A Minibinder Against Quinol Monooxygenase YgiN

The target is quinol monooxygenase YgiN from Actinomycetes, and the sequence shown may be one domain of it.

Target sequence: MSLFVIAETRAAAGQEDRLRTALEGMIEPSLAEPGCISYQPFVDPNDPAHMVIVEEWTGGEALDEHFRTPHFEHVAKVLEEILAEPLVIRRLVAE

Starting binder, a minibinder: SNYNISEEDVDEMFEILDELGEILKKLHEEDPDDEIVKYLIRAQKFAYLLTKRAKKTGSPDAREFAFEALMDLVEKYEKEILGR

Predicted complex (target, then binder):
């Protein structure tokens, strides 16, 4: 069964362009991962500091492999510099 | 952030998104260079995708997130389009 994920990011003041560039750069490498079904970043139209990524993975193991990729490890370091608060990853599960 | 969004609410959200999508498509055809309409089209696609995830997964988190995205879209539409 596939795994649906929402990741939330909020840029610190003045870092909005860096955040957008960083997340746009994740699209092609993430889609190239065998376990990535979709990877779609969006900018909140009311708040350019708030970006959300809507993701689908073949399963939890695929998401774990994503966190070990060089592109994820790189972006995670960039995000430490530019986020106002820690990255939030929500696995979408039924109640 | 403390909303209890039901599955019936998700069906209603789809109806609102479909209606807004039709309106925004027409506005875009009338003026393809309108930057506000382009933003609202992206916002409608975002809210629609989240609403599909809410429906497919049955996730309360997805329902709340989709609802917030829809309310943001409606607020922006009212301010920028209806307030013209």
């Amino acid at each position: 069964m596939s795994l649906f994920v929402i990741a939330e990011t909020r840029a610190a003041a003045g870092q909005e362009d860096r955040l957008r560039t960083a997340l746009e750069g994740m699209i092609e490498p993430s889609l190239a991962e065998p376990g990535c079904i979709s990877y779609q970043p969006f900018v909140d139209p009311n708040d350019p500091a708030h970006m959300v990524i809507v993701e689908e993975w073949t399963g939890g193991e695929a998401l774990d492999e994503h966190f070990r990729t060089p592109h994820f490890e790189h972006v995670a370091k960039v995000l430490e510099e530019i986020l106002a608060e820690p990255l939030v990853i929500r696995r979408l599960v039924a109640e | 952030s403390n909303y209890n969004i039901s599955e019936e609410d998700v069906d209603e959200m789809f109806e609102i998104l479909d209606e807004l999508g039709e309106i925004l498509k027409k506005l875009h055809e009338e003026d393809p260079d309108d930057e506000i309409v382009k933003y609202l089209i992206r916002a409608q696609k975002f809210a629609y995708l989240l609403t599909k995830r809410a429906k497919k997964t049955g996730s309360p988190d997805a329902r709340e997130f989709a609802f917030e995205a829809l309310m943001d879209l409606v607020e922006k539409y009212e301010k920028e389009i209806l307030g013209r």

Every structure and every binding outcome described here is a computer prediction; none has been measured in the laboratory.

1. What happens when the binder's R53 and S59 are swapped together, as R53Q+S59E? The candidate is predicted to bind far more weakly than the reference, which at this point is the starting design, so neither swap is kept. R53 sits on helix 2 and lies against the target's F4 and V54; S59, in the loop after that helix, rests on the target's L92. The model finds no reliable placement for the candidate, so its new contacts are unknown. A likely reason is polarity: glutamine and glutamate offer little to three nonpolar target residues.

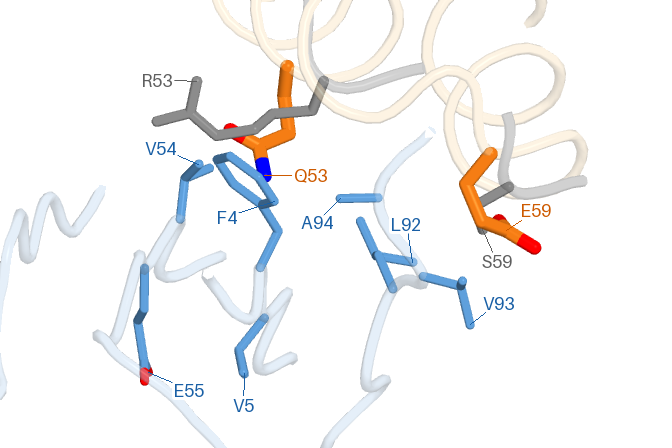
Close-up of R53Q+S59E, with the old side chains in gray, the new ones in orange and the target's residues, including F4, V54 and L92, in blue. The close-ups each come from a single predicted structure, whose polar contacts are dashed; the text follows the consensus of the predictions, so the two can differ.

2. Does an acid at position 53 fare differently when it comes with a larger residue at position 62, as in R53E+A62L? This candidate is also predicted to bind far more weakly, and the reference stays as it is. In the reference, R53 touches the target's F4 and V54, while A62, on helix 3, sits against the target's L92. The candidate's own pose is too uncertain to read contacts from. Glutamate's negative charge probably gains nothing beside F4 and V54, though A62L may share the blame.

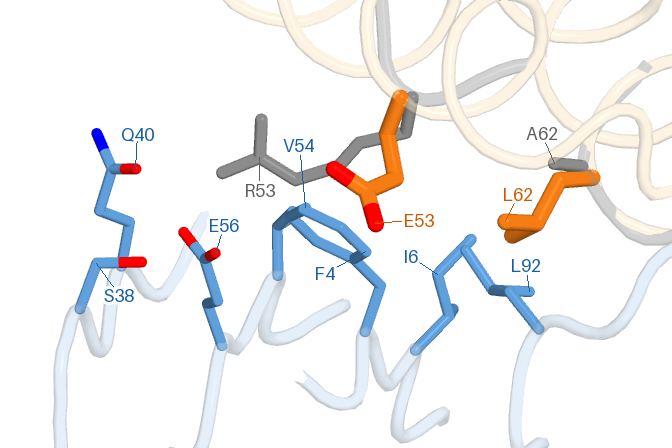
Close-up of R53E+A62L, with the variant laid onto the earlier design's pose, near the target's F4, V54 and L92.

3. What if both positions from the first candidate receive the shorter acid, as R53D+S59D? Predicted binding is again far weaker, and both swaps are dropped. The contacts at stake are the same: the binder's R53 against the target's F4 and V54, and its S59 against the target's L92. Once more the model cannot place the candidate with confidence. The plausible reason is that aspartate brings a charge to nonpolar surroundings, but the pair does not show which swap does more harm.

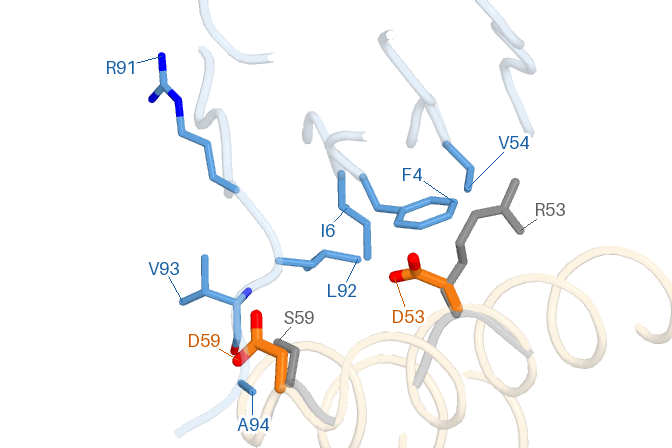
Close-up of R53D+S59D, with the variant laid onto the earlier design's pose, near the target's F4, V54 and L92.

4. Can two modest changes between nonpolar residues, F46L+A62I, improve the fit? The candidate is predicted to bind far more weakly than the reference, which remains unchanged. The binder's F46, on helix 2, packs against the target's F42 and V52, and A62 on helix 3 meets the target's L92. No dependable pose emerges for the candidate. Leucine keeps the nonpolar character of phenylalanine but loses its flat aromatic ring, which may matter next to the target's F42; the part played by A62I cannot be separated out.

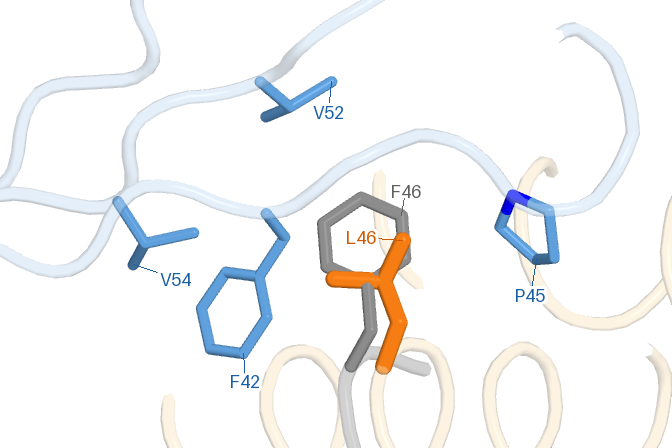
Close-up of F46L, with the target's F42, P45, V52 and V54.

5. What does position 53 do with a nonpolar side chain, in the single swap R53L? The candidate is predicted to bind more tightly, and R53L is carried forward into a new reference. Where the binder's R53 met the target's F4 and V54, L53 meets those two and also I6 and L92. Elsewhere, the binder's Y39 gains a hydrogen bond to the target's N46, while L49 loses its contact with V54 and L50 its packing on I6. The swap stands alone, so the credit is its own: an uncharged, nonpolar side chain appears to suit this nonpolar patch.

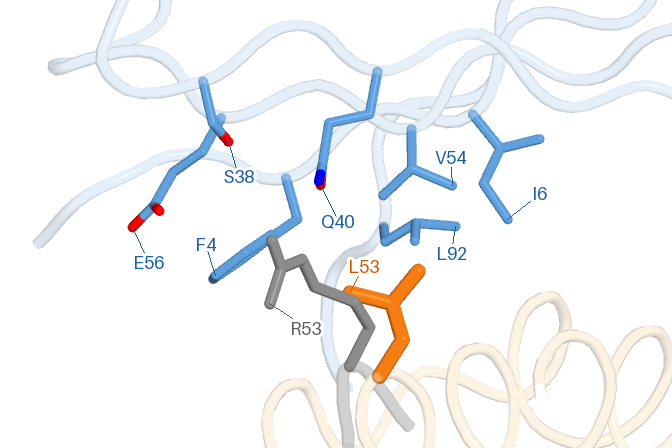
Close-up of R53L, with the target's F4, I6, V54 and L92 among the residues drawn.

6. How does the design respond to E12K+F46Y, one swap on helix 1 and one on helix 2? Tighter binding is predicted, and both swaps join the reference. Position 12 has no steady contact with the target before or after. At position 46, the binder's phenylalanine lies against the target's F42, D44 and P45; tyrosine keeps all three and adds V52. Tyrosine retains the aromatic ring while adding a polar hydroxyl, which may suit a site that mixes nonpolar residues with the acidic D44. Still, the two swaps arrive together, so the gain cannot be assigned to either.

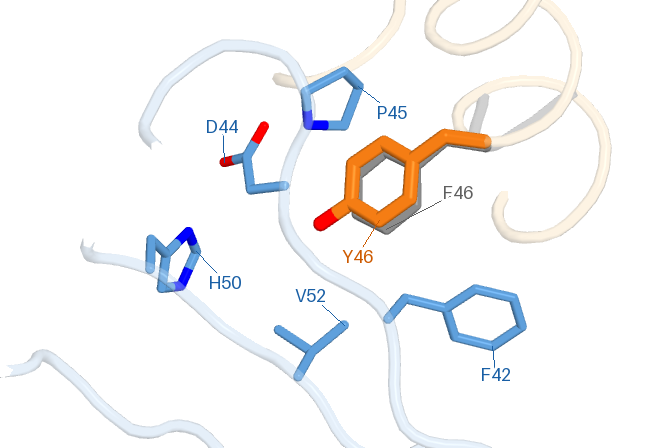
Close-up of F46Y, with the target's F42, D44, P45, H50 and V52.

7. Is there room for a bigger aromatic ring on helix 3, in the single swap F65W? The candidate is predicted to bind far more weakly, and F65 stays. In the reference, this binder residue packs against the target's I6, E8 and R90; tryptophan holds on only to I6. Because nothing else changes, the loss belongs to this swap. Size is the probable cause: the larger side chain seems not to settle where phenylalanine does.

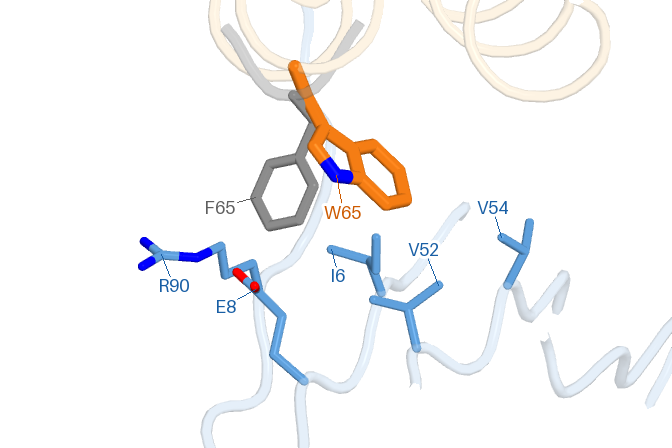
Close-up of F65W, with the target's I6, E8, V52, V54 and R90.

8. Could extra positive charge help, through S1K+D61R? Predicted binding is weaker, a plain loss rather than a large one, and neither swap is retained. The binder's S1, in the loop at the start of the chain, only grazes the target's E95, and K1 has no steady contact at all. D61, on helix 3, lightly touches the target's R90 and L92; its replacement, R61, lies near R90 with the same positive charge. Repulsion between those two arginines is a reasonable explanation, although S1K may contribute.

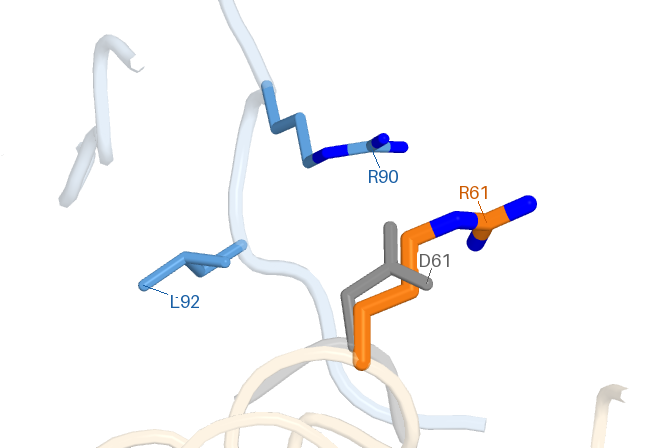
Close-up of D61R, with the target's R90 and L92.

9. What if helix 2 takes a flexible nonpolar residue at position 46 and an acid at position 56, as Y46M+K56E? The candidate is predicted to bind far more weakly, so the reference keeps Y46 and K56. The binder's Y46 spans the target's F42, D44, P45 and V52, whereas M46 keeps only F42. K56 packs on the target's F4, and E56 scarcely reaches it. The binder's Y39 also loses its hydrogen bond to N46, and L53 its contact with I6. Methionine has no aromatic ring, which may explain part of the loss, but K56E is not tested apart from it.

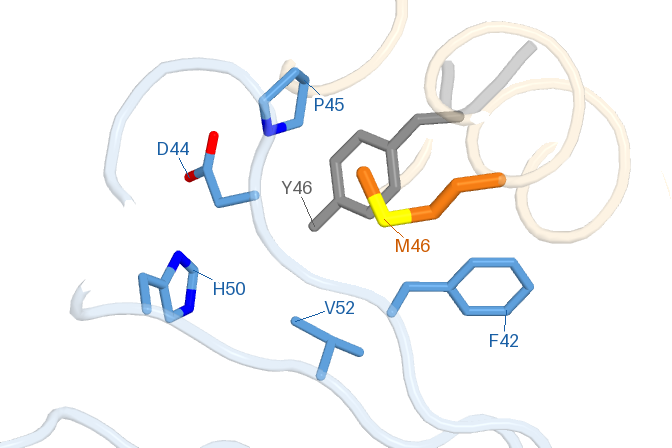
Close-up of Y46M, with the target's F42, D44, P45, H50 and V52.

10. Does Y46M behave differently beside a larger aromatic residue on the same helix, in Y39W+Y46M? Far weaker binding is predicted, and both swaps are set aside. The binder's Y39 packs on the target's P45 and hydrogen-bonds to N46; W39 still packs on P45 and its side chain now hydrogen-bonds to that residue's backbone. M46 keeps D44 and V52 but loses F42 and P45, and the binder's D72 no longer packs on N46. The missing ring at position 46 is again a plausible cause, though this pair alone cannot clear Y39W.

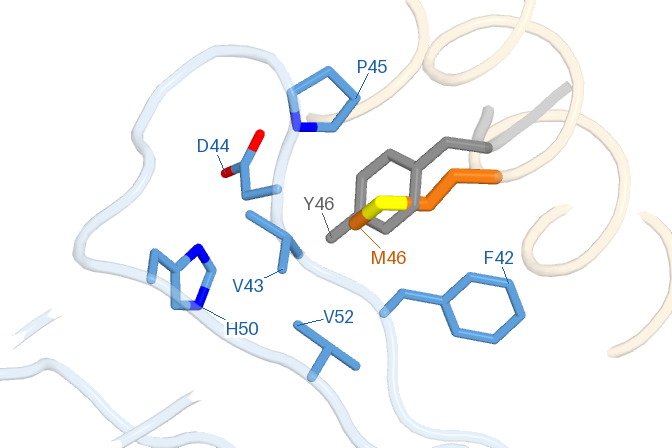
Close-up of Y46M, with the target's F42, V43, D44, P45, H50 and V52.

11. And if Y39W is paired instead with a nonpolar swap on helix 3, as Y39W+D61V? This candidate is predicted to bind more tightly, and both swaps enter the reference. The side chain of W39 hydrogen-bonds to the backbone of the target's P45, in place of Y39's packing on P45 and hydrogen bond to N46. V61 packs firmly on the target's R90 and L92, which D61 merely brushed, while the binder's F65 gives up its contact with R90. Valine's nonpolar surface probably suits L92 better than a charged group does. The pair shares the credit, but Y39W is evidently tolerated in this setting.

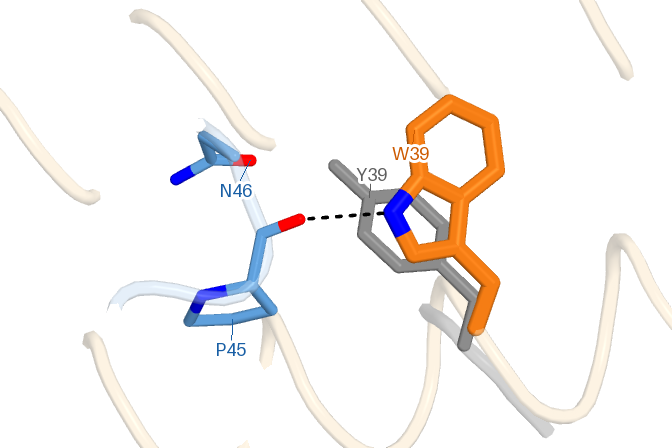
Close-up of Y39W, with the target's P45 and N46.

12. What follows from replacing a tyrosine on helix 2 and adding one on helix 3, as Y46L+R63Y? The candidate is predicted to bind far more weakly, and the reference holds. L46 keeps the target's F42 and V52 but loses D44 and P45. The binder's R63 forms a salt bridge with the target's E95, and Y63 has no steady contact. Several neighbors shift too: L49 gains V54, S59 gains V93 and F65 gains R90, while L53 loses I6 and T57 loses L92. Uncharged tyrosine cannot replace the salt bridge, a likely cost, but Y46L may weigh as much.

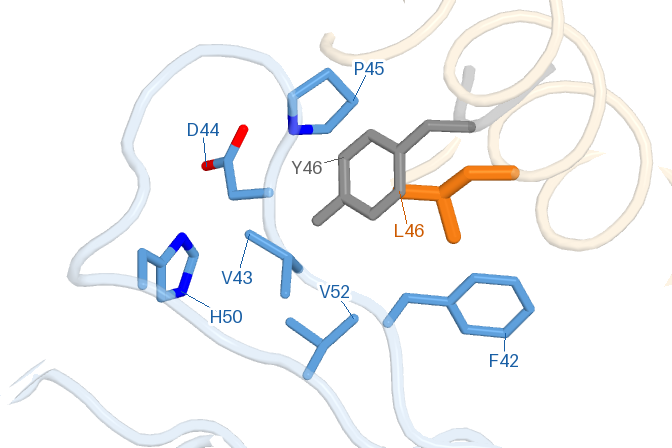
Close-up of Y46L, with the target's F42, V43, D44, P45, H50 and V52.

13. Can an added hydrogen bond on helix 2 pay off, in A43E+L50I? Binding is predicted to be far weaker, and neither swap is adopted. The binder's E43 keeps A43's packing on the target's P45 and gains a hydrogen bond to N46. I50 lightly touches V54 as well as the I6 that L50 already grazed. S59 picks up V93, and D72 is no longer close to the like-charged D44. On paper these contacts look at least as good as before, so they do not explain the result.

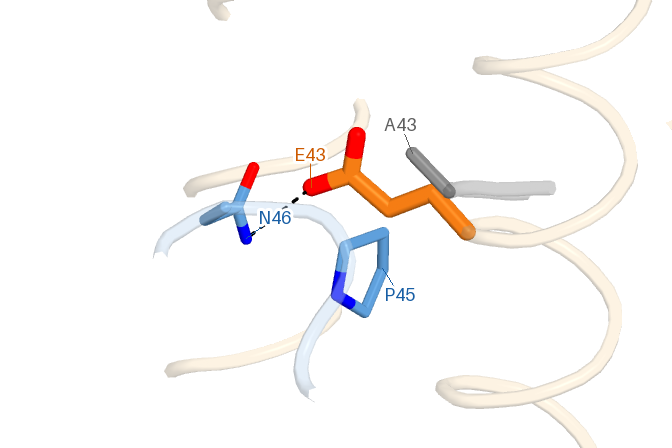
Close-up of A43E, with the target's P45 and N46.

14. What does the interface make of a large ring at position 43 and a charge at position 65, as A43F+F65R? The candidate is predicted to bind far more weakly, and the reference is unchanged. There, the binder's A43 packs on the target's P45, and F65 on I6, E8 and V52. No trustworthy pose is available for the candidate. Arginine's charge is probably unwelcome beside the nonpolar I6 and V52, despite the acidic E8 nearby, but A43F could also be at fault.

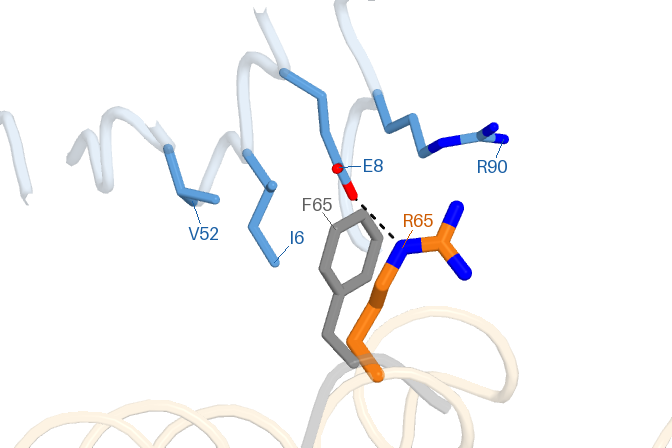
Close-up of F65R, with the target's I6, E8, V52 and R90.

15. How much do the exact shapes of nonpolar side chains on helix 2 matter, in L50I+L53M? Far weaker binding is predicted, and both leucines stay. M53 keeps the target's F4, V54 and L92 but loses I6, while I50 adds a light touch on V54. The binder also gains contacts from L49 to V54, S59 to V93 and a hydrogen bond from D72 to N46. Against that, Y46 loses D44, V61 loses R90, and R63 loses its salt bridge with E95. That lost pairing of opposite charges may be part of the cost, but the gains and losses do not settle which swap is responsible.

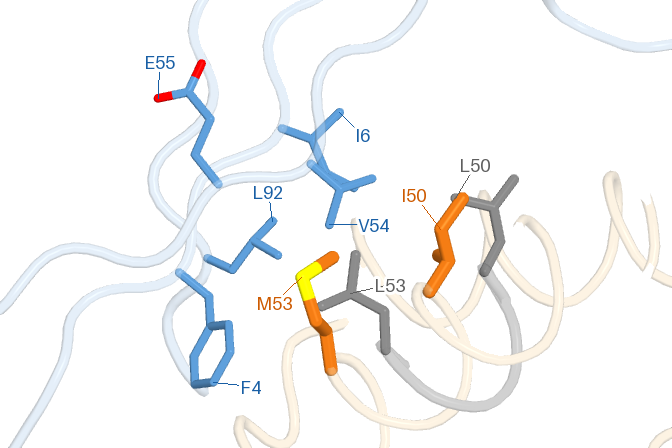
Close-up of L53M+L50I, with the target's F4, I6, V54, E55 and L92.

16. Does leucine at position 46 do better when its neighbor also changes, in Y46L+L49I? The prediction is far weaker binding, and the reference stands. L46 retains only the target's F42, losing D44, P45 and V52. I49 holds F42 and adds V54, F65 gains R90, and D72 gains a hydrogen bond to N46. Meanwhile V61 loses R90 and R63 its salt bridge with E95. Leucine's lack of an aromatic ring is a fair suspect, with L49I not excluded.

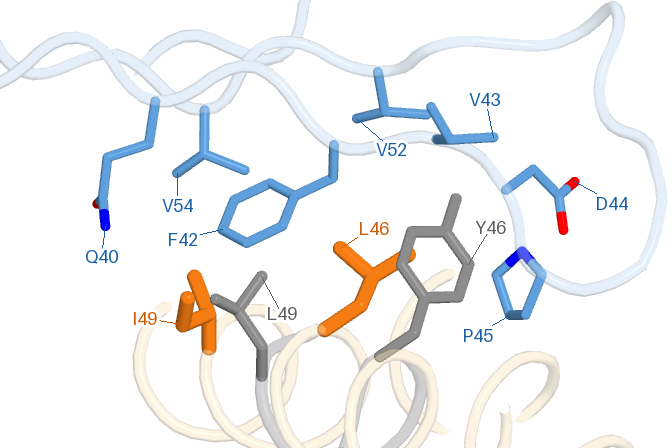
Close-up of Y46L+L49I, with the target's F42, D44, P45, V52 and V54 among the residues drawn.

17. What if the nonpolar side chain at position 53 is cut back and a longer polar one placed a turn away, as L53A+T57Q? The candidate is predicted to bind far more weakly, and neither swap goes forward. The binder's L53 packs on the target's F4, I6, V54 and L92, and T57 on F4 and L92. The candidate has no dependable pose to compare. Alanine is probably too small to fill leucine's place, although T57Q may add to the damage.

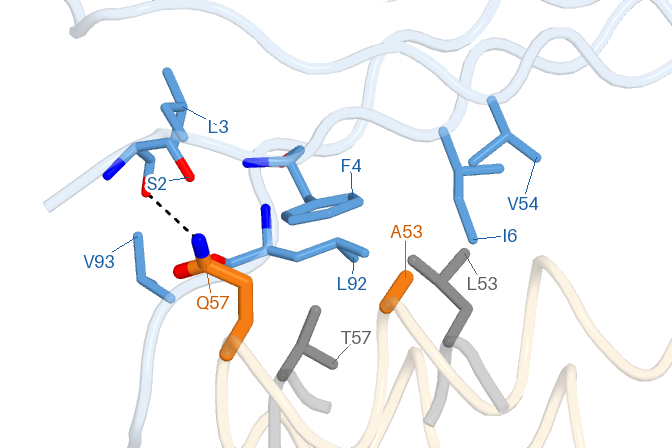
Close-up of T57Q+L53A, with the target's F4, I6, V54 and L92 among the residues drawn.

18. Can changes at the edge of the interface matter, in L73F+K76Q on helix 3? Tighter binding is predicted, and both swaps become part of the reference. Yet the binder's residues 73 and 76 make only faint contact with the target's N46, before and after alike. The contacts therefore do not account for the gain, and nothing here separates one swap from the other.

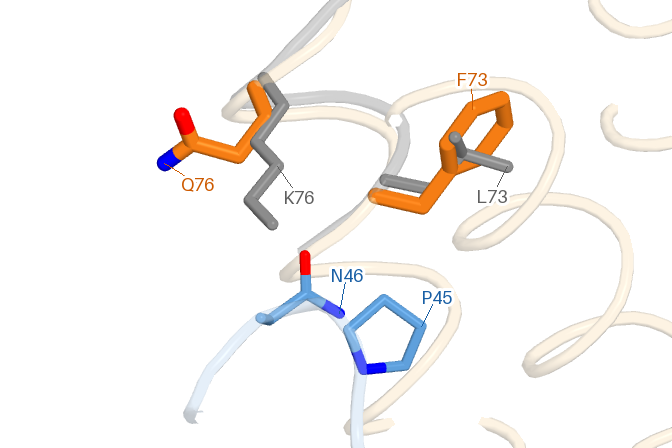
Close-up of K76Q+L73F, with the target's P45 and N46.

19. Does methionine at position 53 fare any differently alongside a slightly larger residue at position 43, in A43V+L53M? The candidate is predicted to bind far more weakly, and neither swap is kept. V43 packs on the target's P45 just as A43 does. M53 keeps F4 and V54 but loses I6 and L92. The binder's F65 gains R90, and D72 moves out of the range of the like-charged D44. Leucine's shape may simply fill this nonpolar site better, though A43V is a second possible cause.

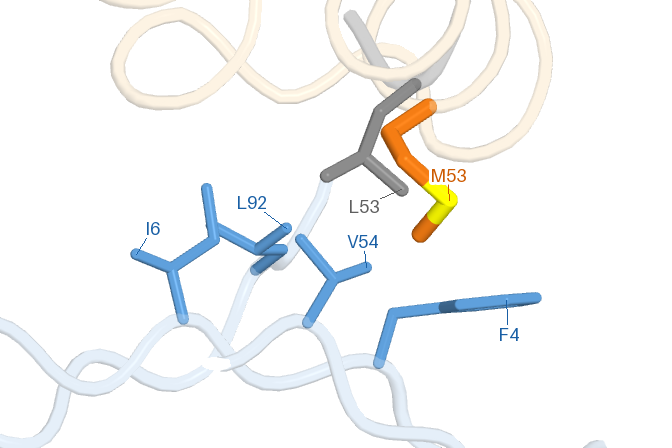
Close-up of L53M, with the target's F4, I6, V54 and L92.

The best design overall is the reference left after these comparisons. It differs from the starting binder by E12K+Y39W+F46Y+R53L+D61V+L73F+K76Q and is predicted to bind far more tightly.

Final binder: SNYNISEEDVDKMFEILDELGEILKKLHEEDPDDEIVKWLIRAQKYAYLLTKLAKKTGSPVAREFAFEALMDFVEQYEKEILGR

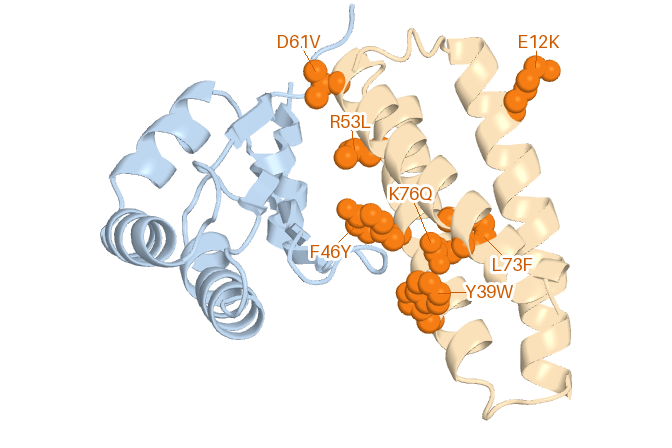
The whole final complex, with the target in pale blue, the binder in pale orange and the side chains that differ from the start as orange spheres.

What does this target want from a binder? The predictions favor a nonpolar center on helix 2, with leucine at position 53 facing the target's F4, I6, V54 and L92. This is the clearest lesson, since R53L improves the design on its own. Glutamine, glutamate, aspartate, methionine and alanine all accompany large losses there, though always with a second swap.

Position 46 favors an aromatic residue against the target's F42, D44, P45 and V52. Tyrosine is in the best design, while leucine and methionine fail in every pairing tried. On helix 3, position 65 favors phenylalanine facing I6 and E8: tryptophan alone costs a great deal, and arginine fares badly in a pair.

Around that center, the predictions favor tryptophan at position 39, hydrogen-bonding to the backbone of P45, and valine at position 61, against R90 and L92. These two gain together, so their shares are unknown. A positive charge at position 61 is best avoided, because R90 is close by. Arginine at position 63 is worth keeping for its salt bridge with E95, although its replacement is tested only alongside Y46L.

Small residues seem the safer choice at positions 43, beside P45, and 62, beside L92, since every larger replacement tried there comes with a large loss. An acid at position 59, also beside L92, is likewise unpromising. All of these rest on paired swaps, so they are cautions more than rules. The gains that include positions 12, 73 and 76 have no explanation in the contacts, and the binder's D72, close to the like-charged D44, is never varied and remains an open question.